Tuning a minibinder against an actinomycete AAA family ATPase

The target is an AAA family ATPase from Actinomycetes.

Target sequence: MRLSRIVVKNFRNLVNIDVPLTRHTVIVGENRSGKSNLLHAMRLVLDNTISGDQRRLRPEDFWEGLATADADPTSSGESIEVSLEVTDFEDEASVVATLGDALVTGKPLTARLTYRWEPDPLVDEDVVYRARLYGGADDQ

Starting binder: LSKKLKQKDNDNVSVDMFIFGDQKILFVSFDGDDDDSLGVGDFDDDDDDVIIFTAPFKNGDIYIFTYRKLGPDEVEITREKAQ

Backbone model:
């Protein structure tokens, strides 16, 4: 199996990133502090050793442009999103069984795993955020 | 799953390798610039010590990169603005 696509929205200096991945990919960035941000984003999705508390993000993890009005990006109600797509696992029966509920397309067979830091819809008061990790095309 | 690779002559460049099974993804960062643009290219891990690739950035700039594998944990990456 391989990672085929990474999508990042509103995470630190990664405003709207959509990068197709190959088996041997080079990704090059020009920023003062962003050299590990894409790696950190990938870990939010892939690292099984991270507890739910460690997946909670902070206001400084938002893109700075969301905070211009209030100095607090969480008042905007925007979300942080990291998605990884996985493909080339048709021949790996255990992977097919594991990712079966996360499929987004069948040709090529592709699964998507998404981390989202988003407003909690169950809270009626001030905006409170929650971490979600899910598979598949949409979170409806 | 990540492995840091040391740039030969310059601590202003950071190189990380992310490994996912037999898949390898190199992350290269250049310090000192304020541009958040990303370039994407491919590399061949099998037999070449030197890889040259072009990466268009979102701001419209195009860069030519030279990757040199100097050892198991040491690389040299340079860039040159094409336009």
């Amino acid at each position: 199996m391989r990672l085929s696509r990474i999508v990042v929205k509103n995470f630190r200096n990664l405003v709207n990133i959509d990068v197709p991945l190959t088996r041997h990919t080079v990704i090059v960035g020009e920023n003062r502090s962003g050299k590990s941000n894409l790696l950190h984003a990938m870990r939010l999705v892939l690292d099984n050793t991270i507890s739910g508390d460690q997946r909670r993000l902070r206001p400084e993890d938002f893109w700075e442009g969301l905070a211009t009005a209030d100095a607090d990006p969480t008042s905007s109600g925007e979300s942080i999103e990291v998605s990884l797509e996985v493909t080339d696992f048709e021949d790996e029966a255990s992977v097919v069984a594991t990712l079966g509920d996360a499929l987004v397309t069948g040709k090529p067979l592709t699964a998507r795993l998404t981390y989202r830091w988003e407003p909690d819809p169950l809270v009626d008061e001030d905006v409170v955020y929650r971490a979600r990790l899910y598979g598949g095309a949409d979170d409806q | 799953l990540s492995k840091k690779l040391k740039q030969k002559d310059n601590d202003n460049v950071s190189v990380d390798m992310f490994i996912f099974g037999d898949q390898k993804i190199l992350f290269v960062s250049f310090d000192g610039d304020d541009d958040d643009s990303l370039g994407v290219g491919d590399f061949d891990d099998d037999d070449d010590d030197v890889i040259i690739f072009t990466a268009p950035f979102k701001n419209g700039d195009i860069y030519i990169f030279t990757y040199r594998k100097l050892g198991p944990d040491e690389v040299e990456i340079t860039r040159e603005k094409a336009q």

All structures and binding effects described here are computed predictions, not measurements.

Round 1 makes D22N, G41P and Y63F in the starting binder and is predicted to weaken binding greatly. No reliable bound arrangement emerges. Binder Asp22 had formed a salt bridge with target Arg23, and Gly41 had hydrogen-bonded, backbone to backbone, with target Val26. Asparagine lacks the charge and proline lacks a backbone NH, so either could be responsible. The parent, meaning the best design so far, remains the starting binder.

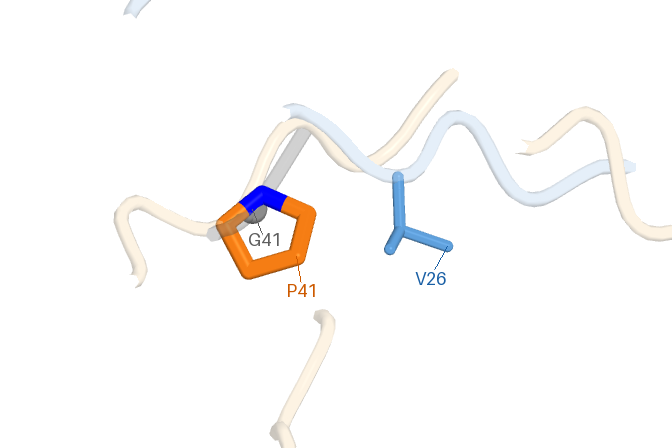
G41P beside target Val26, with the old residue gray, the new one orange and the target blue. Dashes in these pictures mark polar contacts in a single prediction; the text counts only contacts that most of the models share.

Round 2, with S14D and D36N, is predicted to strengthen binding and becomes the parent. Binder Ser14 had rested against target Lys35, whereas Asp14 only grazes Gly34 through Ser36. Binder residue 36 shifts its light contact from target Glu30 toward Leu14, Val15 and Ile17. Placing an acid near a lysine and removing one near a glutamate may both help.

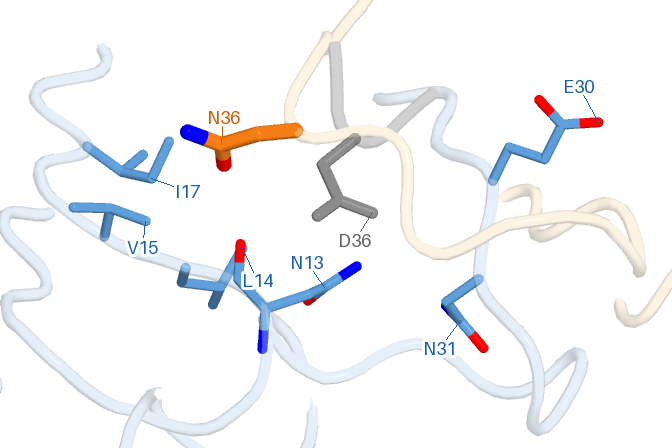
D36N among target Asn13, Leu14, Val15, Ile17, Glu30 and Asn31.

In round 3, F43Y is predicted to weaken binding, so the parent stays. Like phenylalanine, the binder's tyrosine lies against target His24, Thr25 and Val26 and keeps a backbone bond to His24. Nothing local explains the loss, though binder Ile25 leaves target Leu21.

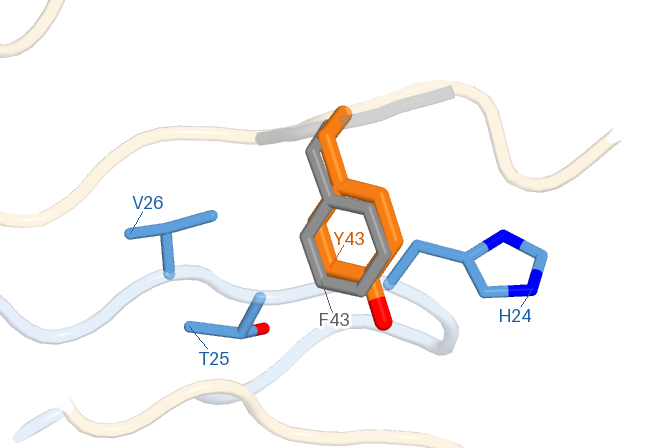
F43Y with target His24, Thr25 and Val26.

Round 4 combines G39L, D42T and R79K; predicted binding weakens and all are dropped. Binder Leu39 adds side-chain contact with target Val28, but Thr42 loses aspartate's hydrogen bond to target Thr22, and Lys79 loses arginine's salt bridge to target Glu30. These polar losses may outweigh the added packing.

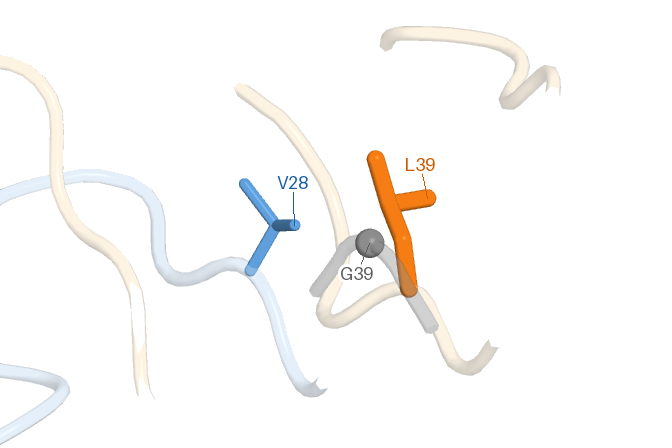
G39L next to target Val28.

N36E, F43Y and F65W, in round 5, are predicted to weaken binding and are discarded. Binder Glu36 settles against target Val15, while Tyr43 keeps phenylalanine's partners and Trp65 still meets target Val28. The larger rings find nothing new, and F43Y was already unfavorable alone on this parent.

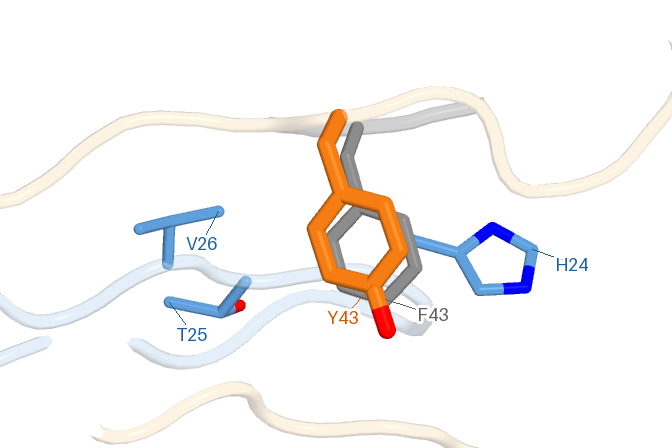
F43Y alongside target His24, Thr25 and Val26.

Round 6 tries D42P, which is predicted to weaken binding and is not kept. The binder's hydrogen bond to target Thr22 gives way to glancing contact. Proline has no polar side chain to supply that bond, and its ring may also strain the end of this strand.

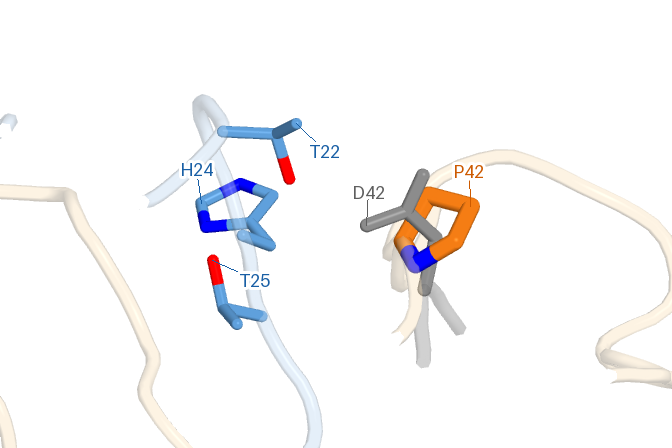
D42P near target Thr22, His24 and Thr25.

With L26I in round 7, predicted binding weakens and the parent stands. The binder residue still pairs its backbone with target Thr25 and Ile27 and touches Val26. Isoleucine branches closer to the backbone, which may disturb the fit, since binder Ile25 again loses target Leu21.

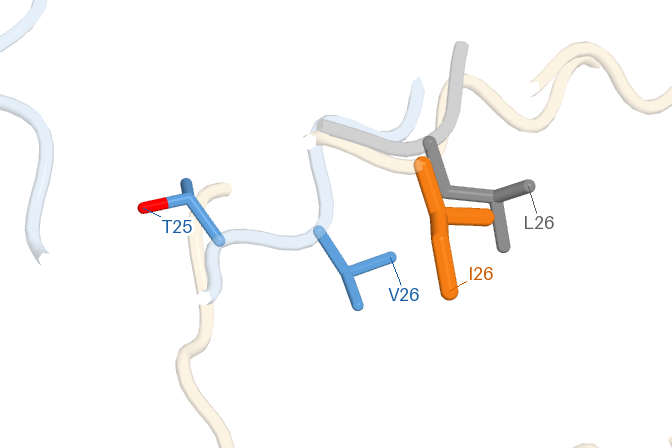
L26I with target Thr25 and Val26.

Round 8 introduces S29A, which is predicted to strengthen binding and is carried forward. Binder Ser29 had hydrogen-bonded to the backbone of target Ser36, while alanine nestles against Lys35 and Ser36. A methyl group may suit this spot better because a hydroxyl must shed water to bind, a cost its hydrogen bond does not always repay.

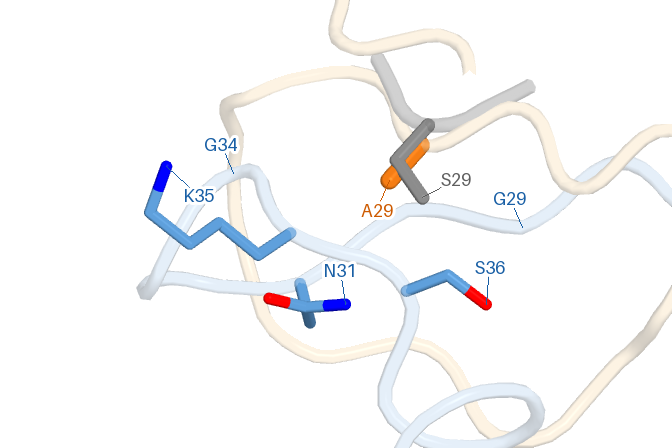
S29A among target Gly29, Asn31, Gly34, Lys35 and Ser36.

In round 9, G41A is predicted to weaken binding sharply and is rejected. The backbone bond to target Val26 survives, but binder Lys24 loses its backbone bond to target Arg23, and binder Ile25 leaves target Leu21. The neighboring strand seems to shift, though the contacts do not show why.

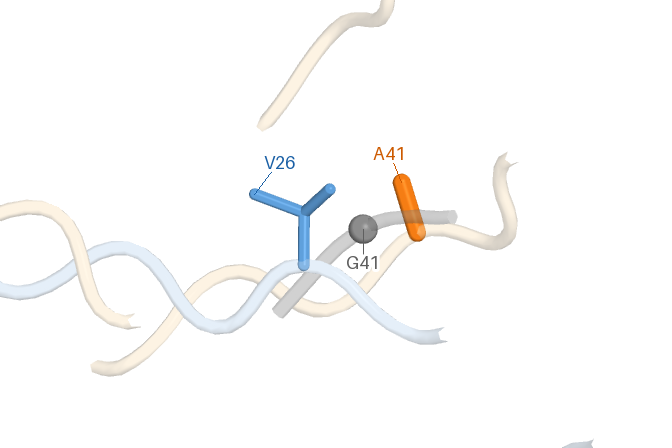
G41A beside target Val26.

Round 10 brings L26F, G41S and F43Y; predicted binding is far weaker, and the parent holds. All three binder positions keep their partners along target His24 to Ile27, yet binder Lys24 slips off target His24 and binder Phe27 off target Ser36. The blame cannot be divided from this round alone.

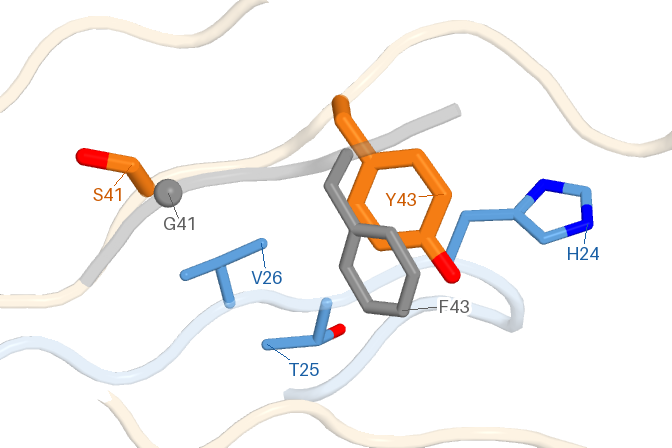
F43Y and G41S with target His24, Thr25 and Val26.

L38I, in round 11, is predicted to weaken binding greatly and is set aside. The binder's leucine had packed against target Ile17 and Ile27, which isoleucine only brushes. The two side chains are equal in size, so this hydrophobic patch probably prefers leucine's shape.

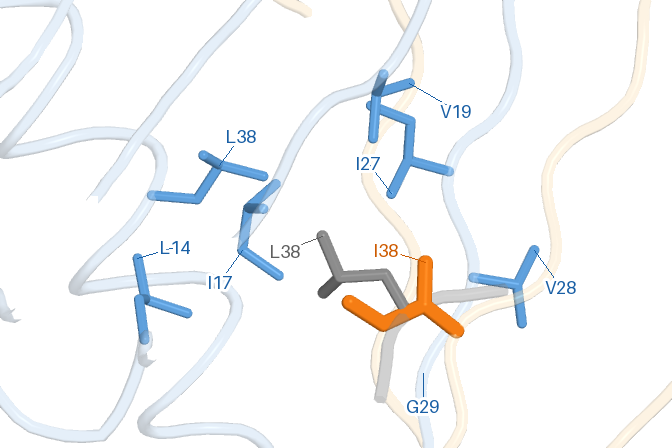
L38I among target Leu14, Ile17, Val19, Ile27 and Leu38.

Round 12 pairs D33F with S37G, a combination predicted to weaken binding and not retained. Binder residue 33 trades a backbone hydrogen bond with target Glu30 for ring contact with Gly29 and Glu30, while residue 37 remains peripheral. Binder Gly32 loses its backbone bonds to target Asn31 and Arg32, suggesting that the loop has rearranged.

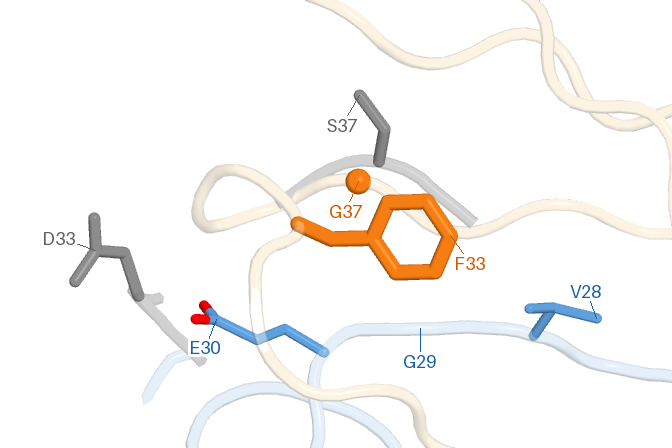
D33F and S37G near target Val28, Gly29 and Glu30, with the old binder overlaid on the new pose.

Round 13 makes N36D, G41S and F43Y, which are predicted to strengthen binding and form the new parent. Binder residue 36 stays on target Val15, and Ser41 and Tyr43 keep their backbone bonds to target Val26 and His24. Nearby, binder Val40 gains contact with target Ile27. These modest changes do not single out a cause. Round 10 shared G41S and F43Y, so its different outcome lies with L26F, residue 36, or both.

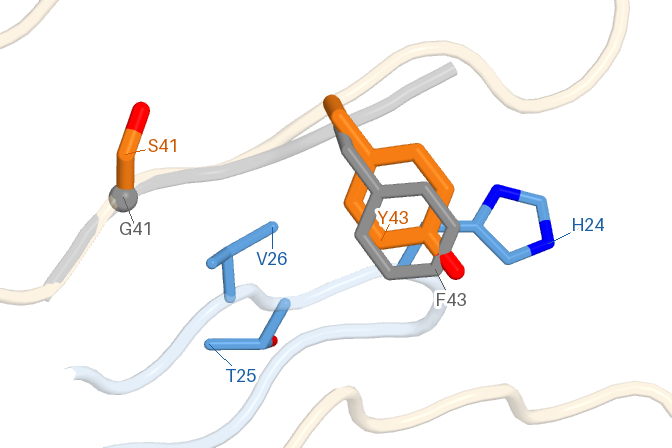
F43Y and G41S against target His24, Thr25 and Val26.

In round 14, L26F with K58N is predicted to weaken binding severely, leaving the parent in place. Binder residue 58 has no lasting target contact before or after. Phe26 retains leucine's partners, but its binder neighbors Lys24, Ile25 and Phe27 lose target His24, Leu21 and Ser36, respectively. As in round 10, the ring may be too bulky.

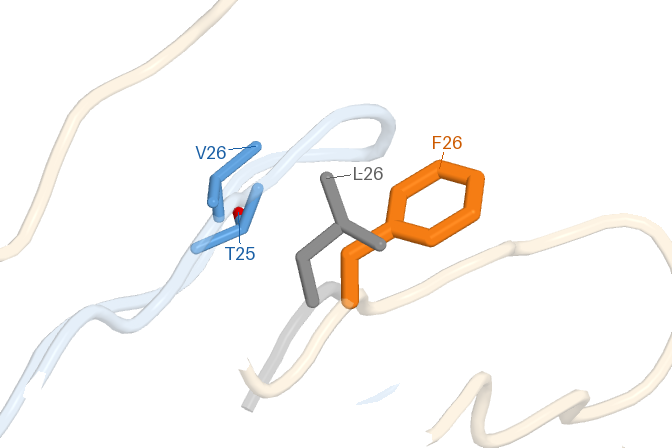
L26F beside target Thr25 and Val26.

Round 15 tests L26F, F30L and K58N; predicted binding falls steeply and none is kept. The complex has no dependable arrangement, so new contacts cannot be read. In the parent, binder Leu26 and Phe30 both pair with the target's backbone, the latter at Gly29 and Asn31, and altering both may unsettle that strand.

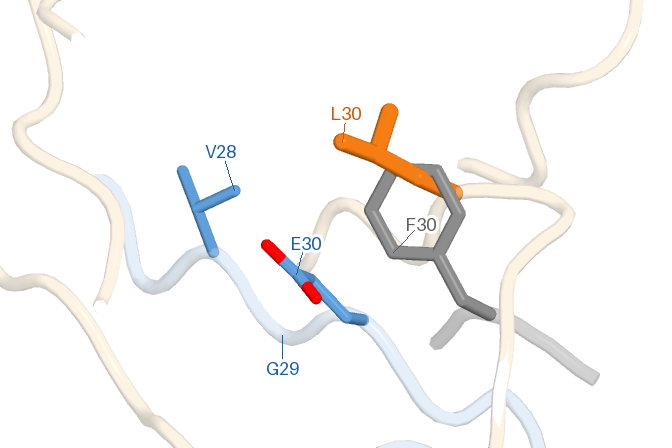
F30L near target Val28, Gly29 and Glu30.

G39V and D42T, in round 16, are predicted to weaken binding greatly and are dropped. Binder residue 39 loses its backbone bond to target Val28, and residue 42 its hydrogen bond to target Thr22. Valine may distort the strand pairing, while threonine again fails to stand in for aspartate.

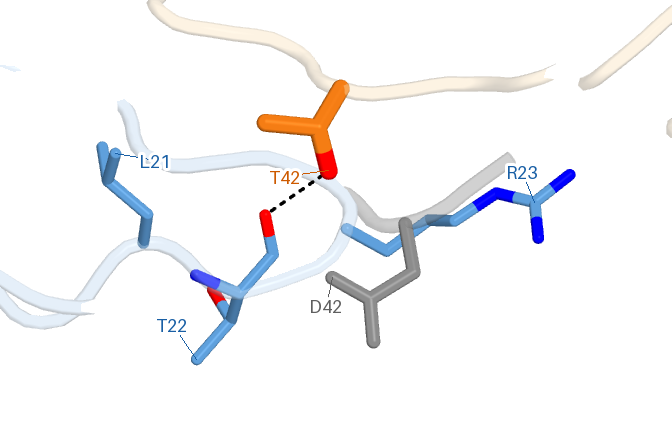
D42T near target Leu21, Thr22 and Arg23, with the old binder overlaid on the new pose.

Round 17 combines L26F, F30L and L38I, which are predicted to weaken binding, so the parent stays. Binder Phe26 keeps its partners, but Leu30 bonds to the backbone of target Arg32 instead of Gly29 and Asn31, and Ile38 holds target Ile17 without Ile27. Binder Lys24 also loses its backbone pairing, suggesting a strand that frays.

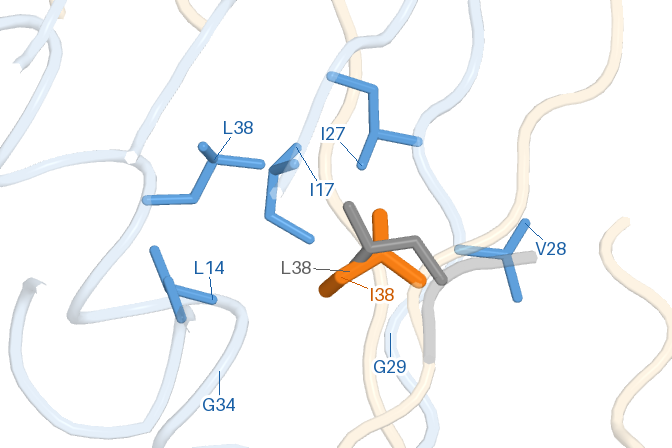
L38I among target Leu14, Ile17, Ile27 and Leu38.

In round 18, A29S is predicted to weaken binding sharply and is rejected. The binder's alanine had fitted against target Gly34, Lys35 and Ser36, whereas serine touches Arg32 and Lys35. This reversal supports the inference from round 8 that a small nonpolar group belongs here.

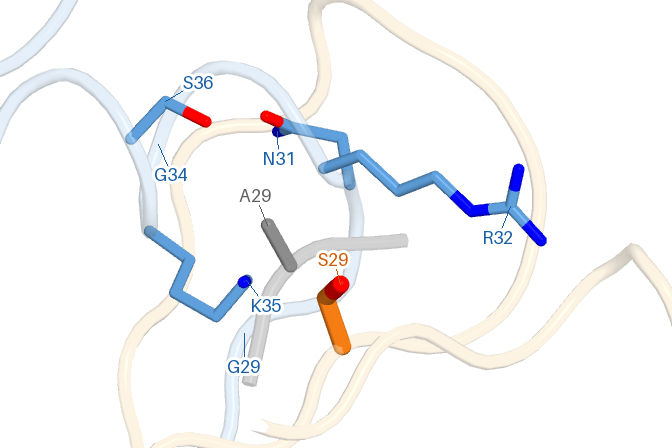
A29S among target Arg32, Gly34, Lys35 and Ser36.

Round 19 makes A29S, D33S and K58N; predicted binding is much weaker and the parent is unchanged. Binder Ser33 hydrogen-bonds to target Glu30, which aspartate had only skimmed, and Asn58 stays clear of the target. Ser29 again gives up target Gly34 and Ser36, and the new bond appears not to compensate.

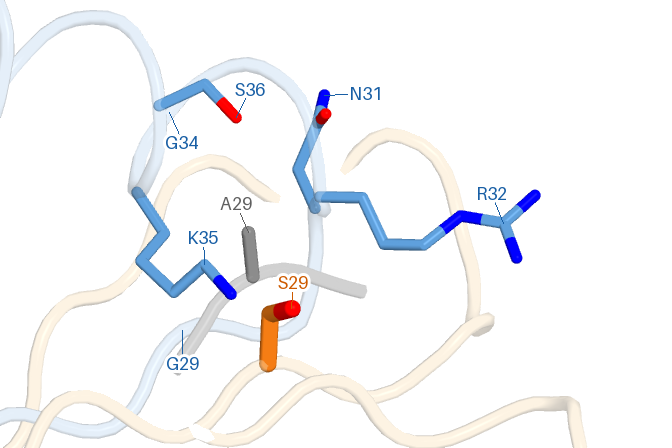
A29S with target Gly29, Asn31, Arg32, Gly34, Lys35 and Ser36.

The best design is the one from round 13, which differs from the start by S14D, S29A, G41S and F43Y. It is predicted to bind far more strongly than the starting binder, with a confidently modelled interface.

Final binder: LSKKLKQKDNDNVDVDMFIFGDQKILFVAFDGDDDDSLGVSDYDDDDDDVIIFTAPFKNGDIYIFTYRKLGPDEVEITREKAQ

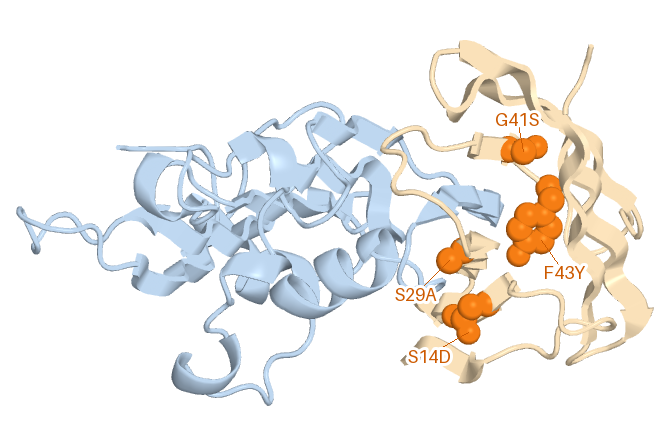
The final complex, with the target pale blue, the binder pale orange and side chains that differ from the start as orange spheres.

The predictions favor a binder whose residues 24 to 30 and 39 to 43 pair backbone to backbone with the target strand around His24 to Gly29. Hydrophobic side chains support that pairing: binder Phe18 and Phe27 meet target Leu39 and Met42, Ile25 meets Leu21 and Ile27, and Phe53, Phe57 and Phe65 cover Val28. The clearest preferences in the binder are leucine at 26 and 38, alanine at 29, and aspartate at 42 facing target Thr22. The best design also keeps Gly39 and the salt bridges from binder Asp22 and Arg79 to target Arg23 and Glu30. Ser41 and Tyr43 are favored only in combination with Asp36.

The predictions argue against proline at binder positions 41 and 42, alanine at 41, bulk at 26 or 39, isoleucine in place of either favored leucine, and serine at 29. Added salt bridges to target Lys35 appear in many weaker designs, often as binder Ile25 leaves target Leu21, so they seem a poor trade for well-seated strands.